The binder covers a patch of a GntR family transcriptional regulator from Micromonospora, made up of a loop near the start of the chain, the face of the helix that follows, and the end of a second helix. The binder is a nanobody, and both chains are numbered sequentially, with no antibody numbering scheme.

Target sequence: MPTPHYGQPRYRFIASDLRERIESGAIPPGSLLPTESALTAEYRTSRGTVRQAIAALRDDGLVATEHGRGTVAQMRSIDNPLPEGLEIETRQRTVAASTELARLFGVDVDTPLLERETIARRHEAVESVTRIYHLPTQVV

Starting nanobody: QVQLVESGGGLVQAGGSLRLSCAASGFTVSSNSMYWYRQAPGKEREWVAAIGAIGGITEYADSVKGRFTISRDNAKNTVYLQMNSLKPEDTAVYYCYVFAGTQYWGQGTQVTVSA

In silico complex, binder last:
Amino acid sequence: MPTPHYGQPRYRFIASDLRERIESGAIPPGSLLPTESALTAEYRTSRGTVRQAIAALRDDGLVATEHGRGTVAQMRSIDNPLPEGLEIETRQRTVAASTELARLFGVDVDTPLLERETIARRHEAVESVTRIYHLPTQVV
Amino acid sequence: QVQLVESGGGLVQAGGSLRLSCAASGFTVSSNSMYWYRQAPGKEREWVAAIGAIGGITEYADSVKGRFTISRDNAKNTVYLQMNSLKPEDTAVYYCYVFAGTQYWGQGTQVTVSA
Repeated sequence: MPTPHYGQPRYRFIASDLRERIESGAIPPGSLLPTESALTAEYRTSRGTVRQAIAALRDDGLVATEHGRGTVAQMRSIDNPLPEGLEIETRQRTVAASTELARLFGVDVDTPLLERETIARRHEAVESVTRIYHLPTQVV
Repeated sequence: QVQLVESGGGLVQAGGSLRLSCAASGFTVSSNSMYWYRQAPGKEREWVAAIGAIGGITEYADSVKGRFTISRDNAKNTVYLQMNSLKPEDTAVYYCYVFAGTQYWGQGTQVTVSA
């Protein structure tokens, strides 16, 4: 191994930062991560350090290498099983925009919105509810 | 256009404190990893601290860990570096850095720590 480079972020920071970008959806599941070359420029580090960070993400099931395409962010449930006793339910439906959502989206109250709801339960007890709202996709 | 403007540098006695600010425009600090670097005379620019994008995880160079704290104010689109227990070897020009399609640097702010 070459001597460590002083004055640059460690691979653990880079792995953690990429993990947060993947888990938040800033890098959506199924999309490509930036290339190794782009990541070395972004984090001002060596290609070896970037590879260590990507390897850590791969070991955790958050990314996969797709030959000829690059490194792809993964769906959490496929490559990283949920903790024992935790169940996830996801549904999508059309809901009428509430006053608050209408204001935030800049639309009329009762405008149809797509709602994706994810409920996490442990032993039948709800631990979390996540709701994501989108304007319906229009054909253009 | 991405712009970074550092402020808050100055002259301080050893053991003292300073808080540096990096005001950002042209991008959102909450959506980007933000970094502080420093460059002492005759030396290469070195990384000091980082704050991650969305979750805000932090990391520090060993030489400043426990003395410096990086933080972010999303409402003001500003990143801070709180520097405590300053030492003469902390004397440098401090730069804010972001990668937003390419590398962007602020103009730097001088920190001088006297014995």

All structures and outcomes here are computed, and none reflects a measured affinity. Each step makes replacements in the template, the best design so far, and is compared with it.

Step 1 changes isoleucine 51 to tryptophan and glycine 55 to histidine, both in CDR2. Ile51 only grazes target Phe13, while the backbone of Gly55 hydrogen-bonds to target Glu20. The pair is predicted to bind worse and is dropped. No reliable pose emerges, so the added bulk is only a suspect, at either position.

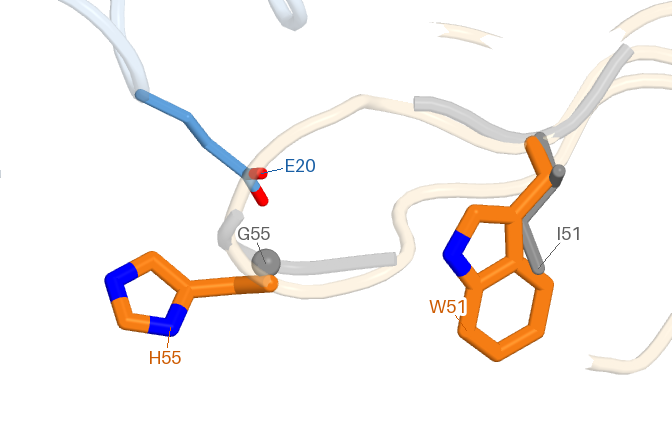
Glycine 55 to histidine and isoleucine 51 to tryptophan near target Glu20, with old side chains gray, new ones orange and target residues blue. These views use one predicted model apiece and draw its polar contacts as dashes; the description keeps to bonds found in a majority of the models.

Step 2 changes glycine 55 to asparagine and glutamate 59 to aspartate. Glu59, also in CDR2, forms a salt bridge with target Arg10 and rests on Phe13. This design comes out ahead in the prediction and becomes the template. Asn55 packs against target Glu20, as binder Ile54 now does too. Asp59 keeps both of the glutamate's contacts and adds a hydrogen bond to the Arg10 backbone. The shorter acid may fit better, though this step cannot divide the credit.

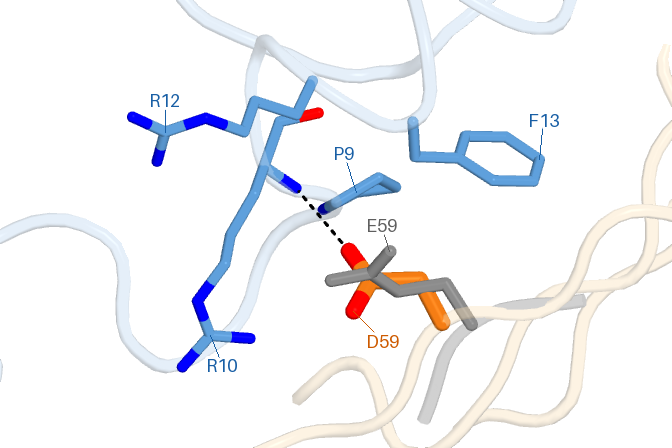
Glutamate 59 to aspartate, with target Pro9, Arg10, Arg12 and Phe13.

Step 3 changes phenylalanine 99 to tyrosine in CDR3, where the ring lies against target Ala41 and Glu42 at the end of the second helix. Predicted binding is about the same, and the template stays. Tyrosine touches the same residues, so its hydroxyl seems to add little.

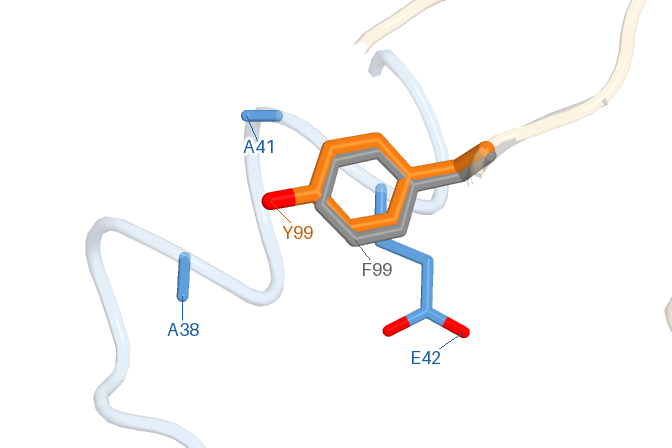
Phenylalanine 99 to tyrosine by target Ala38, Ala41 and Glu42, with the old binder laid onto the new pose.

Step 4 changes asparagine 55 to leucine and aspartate 59 to asparagine, residues that contact target Glu20 and Arg10 respectively. The variant comes out far behind in the prediction and is discarded. Its pose is too uncertain to read. Asparagine cannot form a salt bridge with Arg10, a plausible cost, but leucine beside an acidic residue may also contribute.

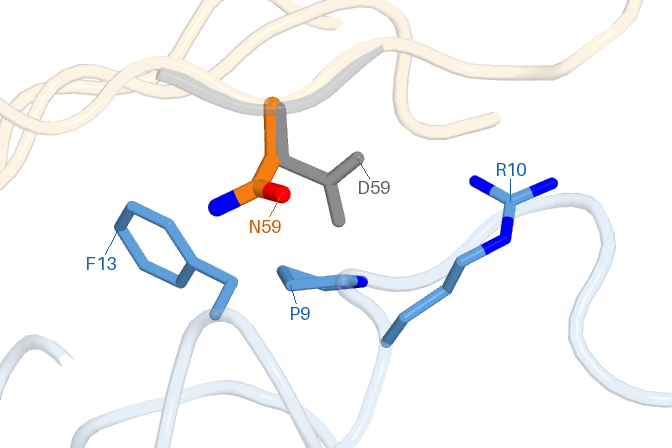
Aspartate 59 to asparagine, laid onto the earlier pose with target Pro9, Arg10 and Phe13.

Step 5 changes tyrosine 97 to phenylalanine and phenylalanine 99 to serine. In the template, these CDR3 rings pack on target Arg44 and on Ala41 and Glu42, respectively. The result is predicted to bind worse, so neither is kept. Serine may be too small to cover the helix end, but without a trustworthy pose this remains a guess.

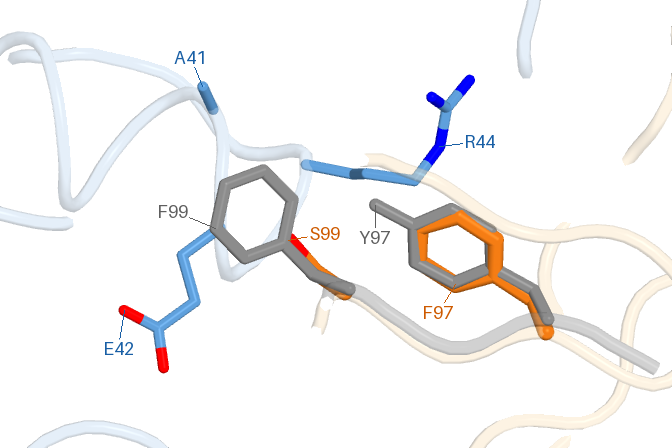
Tyrosine 97 to phenylalanine and phenylalanine 99 to serine, with target Ala41, Glu42 and Arg44.

Step 6 changes tyrosine 35 to tryptophan and aspartate 59 to glutamate. Tyr35, in CDR1, sits against target Pro9 and Phe13, and Asp59 holds Arg10. The prediction puts this pair behind, and the template stands. Both side chains grow in the same neighborhood and could crowd it, although no dependable pose is available to check.

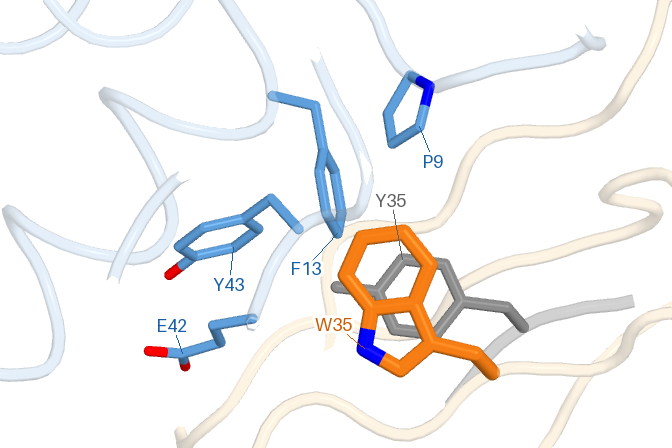
Tyrosine 35 to tryptophan, with target Pro9, Phe13, Glu42 and Tyr43.

Step 7 changes isoleucine 57 to valine and glutamine 103 to glutamate. Ile57, in CDR2, packs on target Phe13 and Ser16, while Gln103, in CDR3, hydrogen-bonds to target Arg44. The design is predicted to bind better, and both replacements carry forward. Valine keeps the same partners, and Glu103 turns the hydrogen bond into a salt bridge. Elsewhere, binder Ile54 gains target Arg21 and binder Tyr35 loses Phe13. Charge pairing is the likeliest explanation, but neither replacement is tested alone.

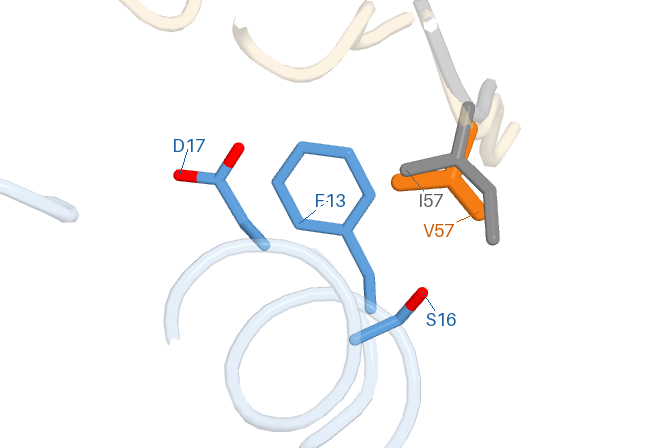
Isoleucine 57 to valine, with target Phe13, Ser16 and Asp17.

Step 8 changes aspartate 59 to glutamate and phenylalanine 99 to tyrosine, at the contacts with target Arg10 and with Ala41 and Glu42. Together they come out behind in the prediction and are set aside. Glu59 retains the salt bridge but loses the hydrogen bond to the Arg10 backbone, while Tyr99 packs as phenylalanine did. Since tyrosine made little difference in step 3, suspicion falls on the longer acid.

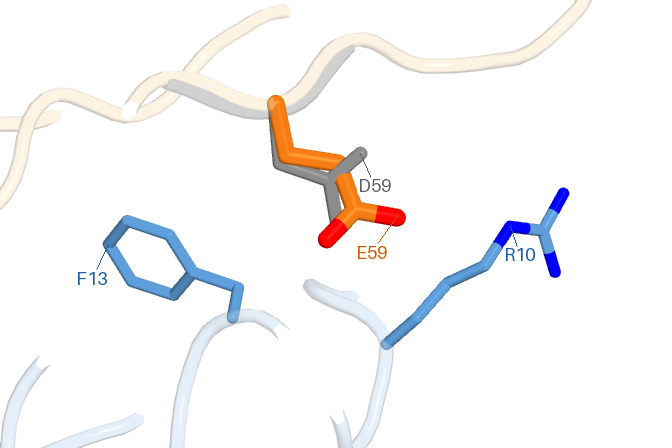
Aspartate 59 to glutamate by target Arg10 and Phe13, with the old binder laid onto the new pose.

Step 9 changes isoleucine 51 to tryptophan alone, at a position in only glancing contact with target Phe13. Predicted binding is far worse, and Ile51 stays. Tryptophan makes no more contact than isoleucine did. Binder Tyr35 regains Phe13, and framework Tyr37 loses a hydrogen bond to target Arg44. These shifts hardly explain so large a drop. Position 51 usually points into a nanobody's own body, so a large ring may disturb the support for CDR2.

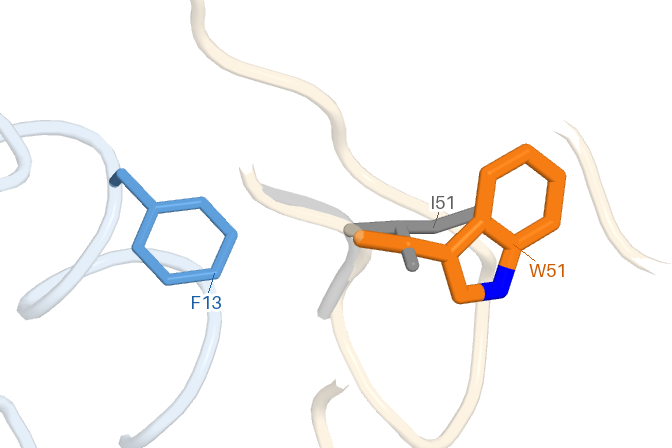
Isoleucine 51 to tryptophan, with target Phe13.

Step 10 changes phenylalanine 99 to arginine, over target Ala41 and Glu42. It comes out behind in the prediction, leaving the template as it is. Arginine packs on the same residues but forms no salt bridge with Glu42. Bringing a charge to the interface without pairing it may be the cost.

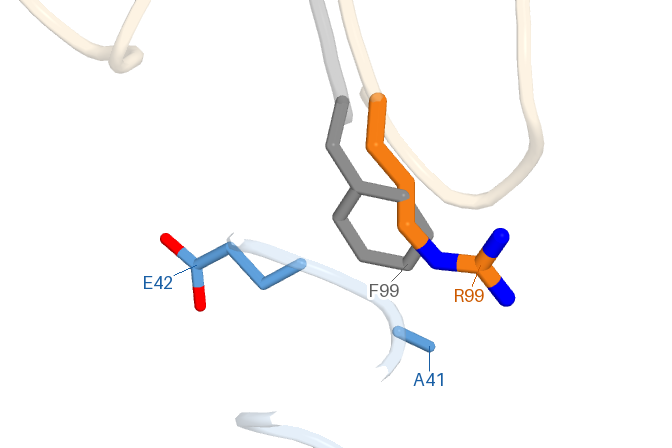
Phenylalanine 99 to arginine, with target Ala41 and Glu42.

Step 11 changes tyrosine 97 to phenylalanine and phenylalanine 99 to tyrosine, the rings lying on target Arg44 and on Ala41 and Glu42. This combination is predicted to bind better and becomes the template. The partners are unchanged, so the contacts do not explain the gain. Step 3 suggests that it comes from Phe97 or from the two together, and the drop in step 5 now looks more attributable to serine.

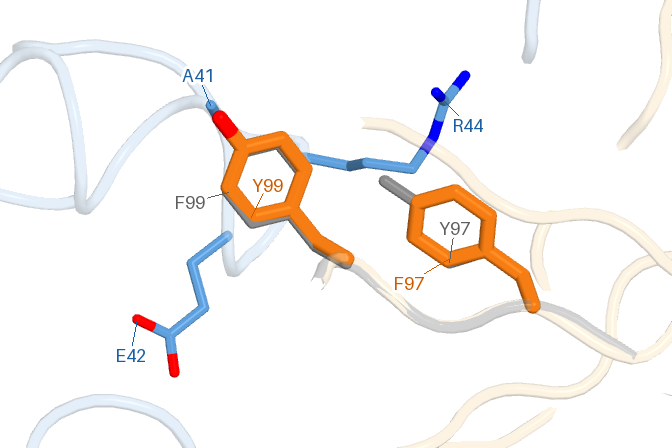
Tyrosine 97 to phenylalanine and phenylalanine 99 to tyrosine by target Ala41, Glu42 and Arg44, with the old binder laid onto the new pose.

Step 12 changes glycine 26 to tyrosine and tyrosine 99 to asparagine. Gly26, in CDR1, has no lasting contact with the target, and Tyr99 covers target Ala41 and Glu42. The prediction leaves the two designs roughly level, so the template is retained. Tyr26 also stays clear of the interface. Asn99 keeps the packing and hydrogen-bonds to the Ala41 backbone, perhaps compensating for the lost ring. Binder Ser33 trades its hydrogen bond to target Asp17 for contact with Phe13.

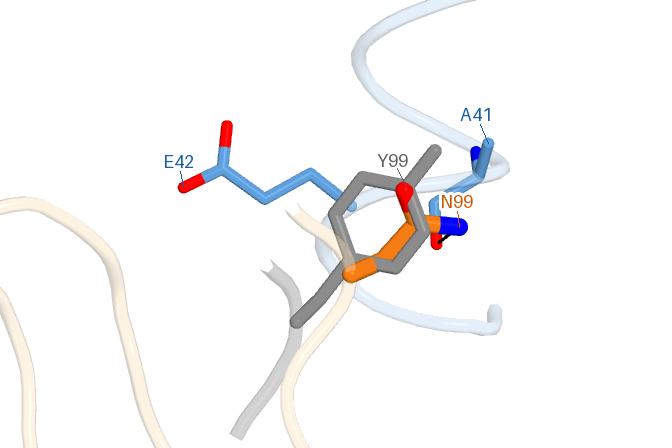
Tyrosine 99 to asparagine, with target Ala41 and Glu42.

Step 13 changes only aspartate 59 to glutamate. The aspartate engages both the side chain and the backbone of target Arg10 and packs on Phe13. The variant is predicted to bind far worse and is dropped. The salt bridge survives, but the hydrogen bond to the Arg10 backbone disappears, as does one between the backbone of binder Tyr60 and Arg10. With charge held constant, the likely lesson is that one extra methylene spoils the local geometry.

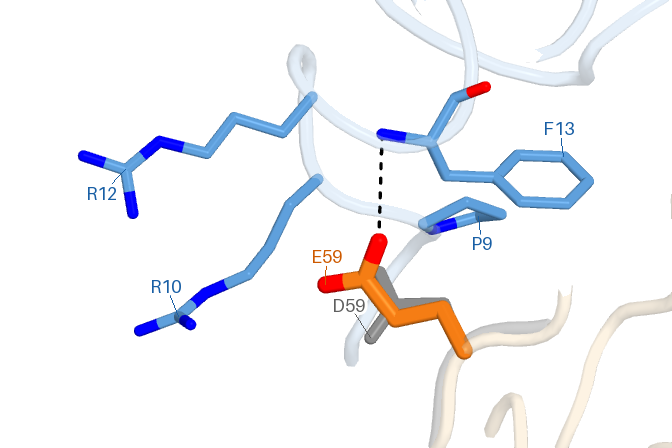
Aspartate 59 to glutamate, with target Pro9, Arg10, Arg12 and Phe13.

Step 14 changes isoleucine 54 to methionine and aspartate 59 to valine. Ile54, in CDR2, packs on target Glu20 and Arg21, and Asp59 is paired with Arg10. The prediction places this design far behind, and the template holds. No pose is reliable. Valine offers neither a charge nor a side-chain hydrogen bond, which probably matters, while methionine's share is unknown.

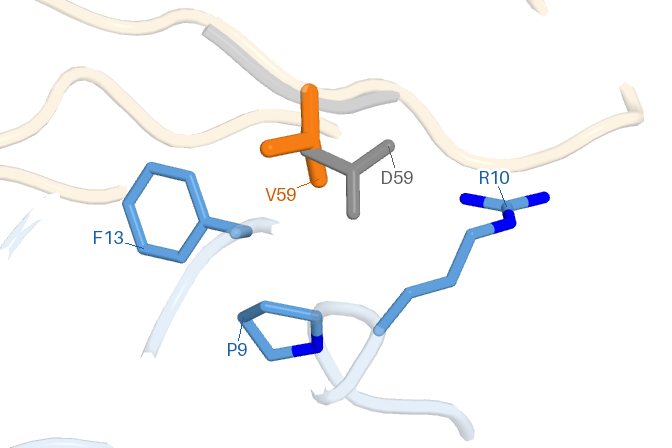
Aspartate 59 to valine, laid onto the earlier pose with target Pro9, Arg10 and Phe13.

Step 15 changes serine 33 to valine in CDR1, where the serine hydrogen-bonds to target Asp17. Valine comes out ahead in the prediction and enters the template. It gives up that bond and packs against target Phe13 and Tyr43. Binder Tyr35 takes up packing on target Arg44 as Tyr37 and Trp105 lose it, and binder Glu103 gains a hydrogen bond to target Thr3. Nonpolar contact with these aromatic rings appears to be worth more than the serine's polar link.

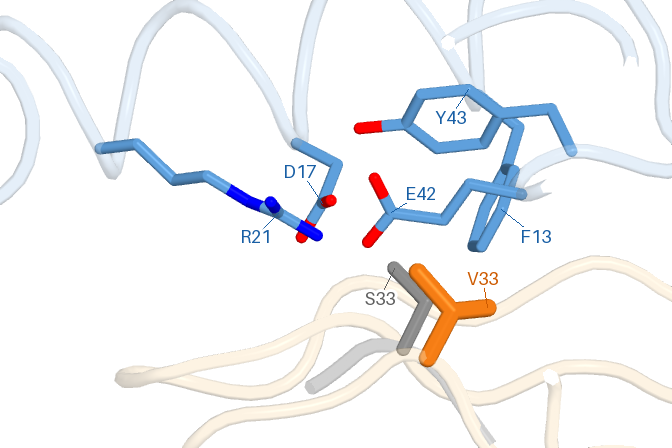
Serine 33 to valine, with target Phe13, Asp17, Arg21, Glu42 and Tyr43.

Step 16 changes asparagine 55 to serine and aspartate 59 to glutamate, which touch target Glu20 and Arg10 respectively. The pair is predicted to bind worse and is not kept. Ser55 stays on Glu20 and adds a hydrogen bond to target Asp17, while binder Ile54 loses target Ser24. Glu59 reaches target Pro9 but again lacks the bond to the Arg10 backbone, the probable cause given step 13.

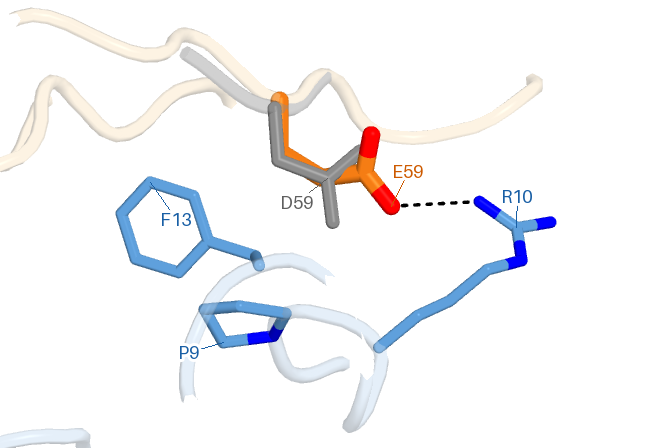
Aspartate 59 to glutamate, with target Pro9, Arg10 and Phe13.

The best design is the template from step 15, which carries Val33, Asn55, Val57, Asp59, Phe97, Tyr99 and Glu103. It is predicted to bind far better than the starting nanobody, with a confidently modelled interface.

Final nanobody: QVQLVESGGGLVQAGGSLRLSCAASGFTVSSNVMYWYRQAPGKEREWVAAIGAINGVTDYADSVKGRFTISRDNAKNTVYLQMNSLKPEDTAVYYCFVYAGTEYWGQGTQVTVSA

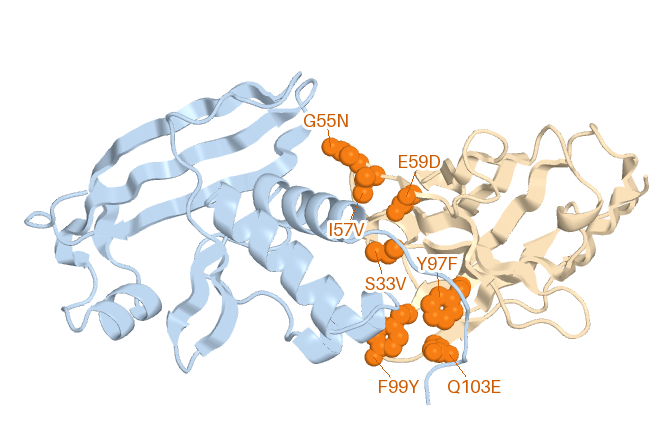
The whole final complex, with the target pale blue, the binder pale orange and side chains that differ from the start as orange spheres.

Against this target, the predictions favor an acid at each of two arginines, with nonpolar packing between them. The clearest preference is for aspartate at binder position 59, which reaches both the charge and the backbone of target Arg10. Target Arg44 is met by binder Glu103 and Phe97, each adopted as part of a pair. Target Phe13 suits compact nonpolar residues such as binder Val33, Ala50 and Val57, and binder Ile54 and Asn55 lie farther along that helix. Binder Tyr35 and framework Trp47 pack on the target's opening loop. At binder position 99, an aromatic ring or possibly asparagine suits target Ala41 and Glu42.

The predictions disfavor glutamate at binder position 59, tryptophan at 51 and arginine at 99. Uncharged residues at 59, tryptophan at 35 and serine at 99 also merit caution, though they appear only alongside other replacements.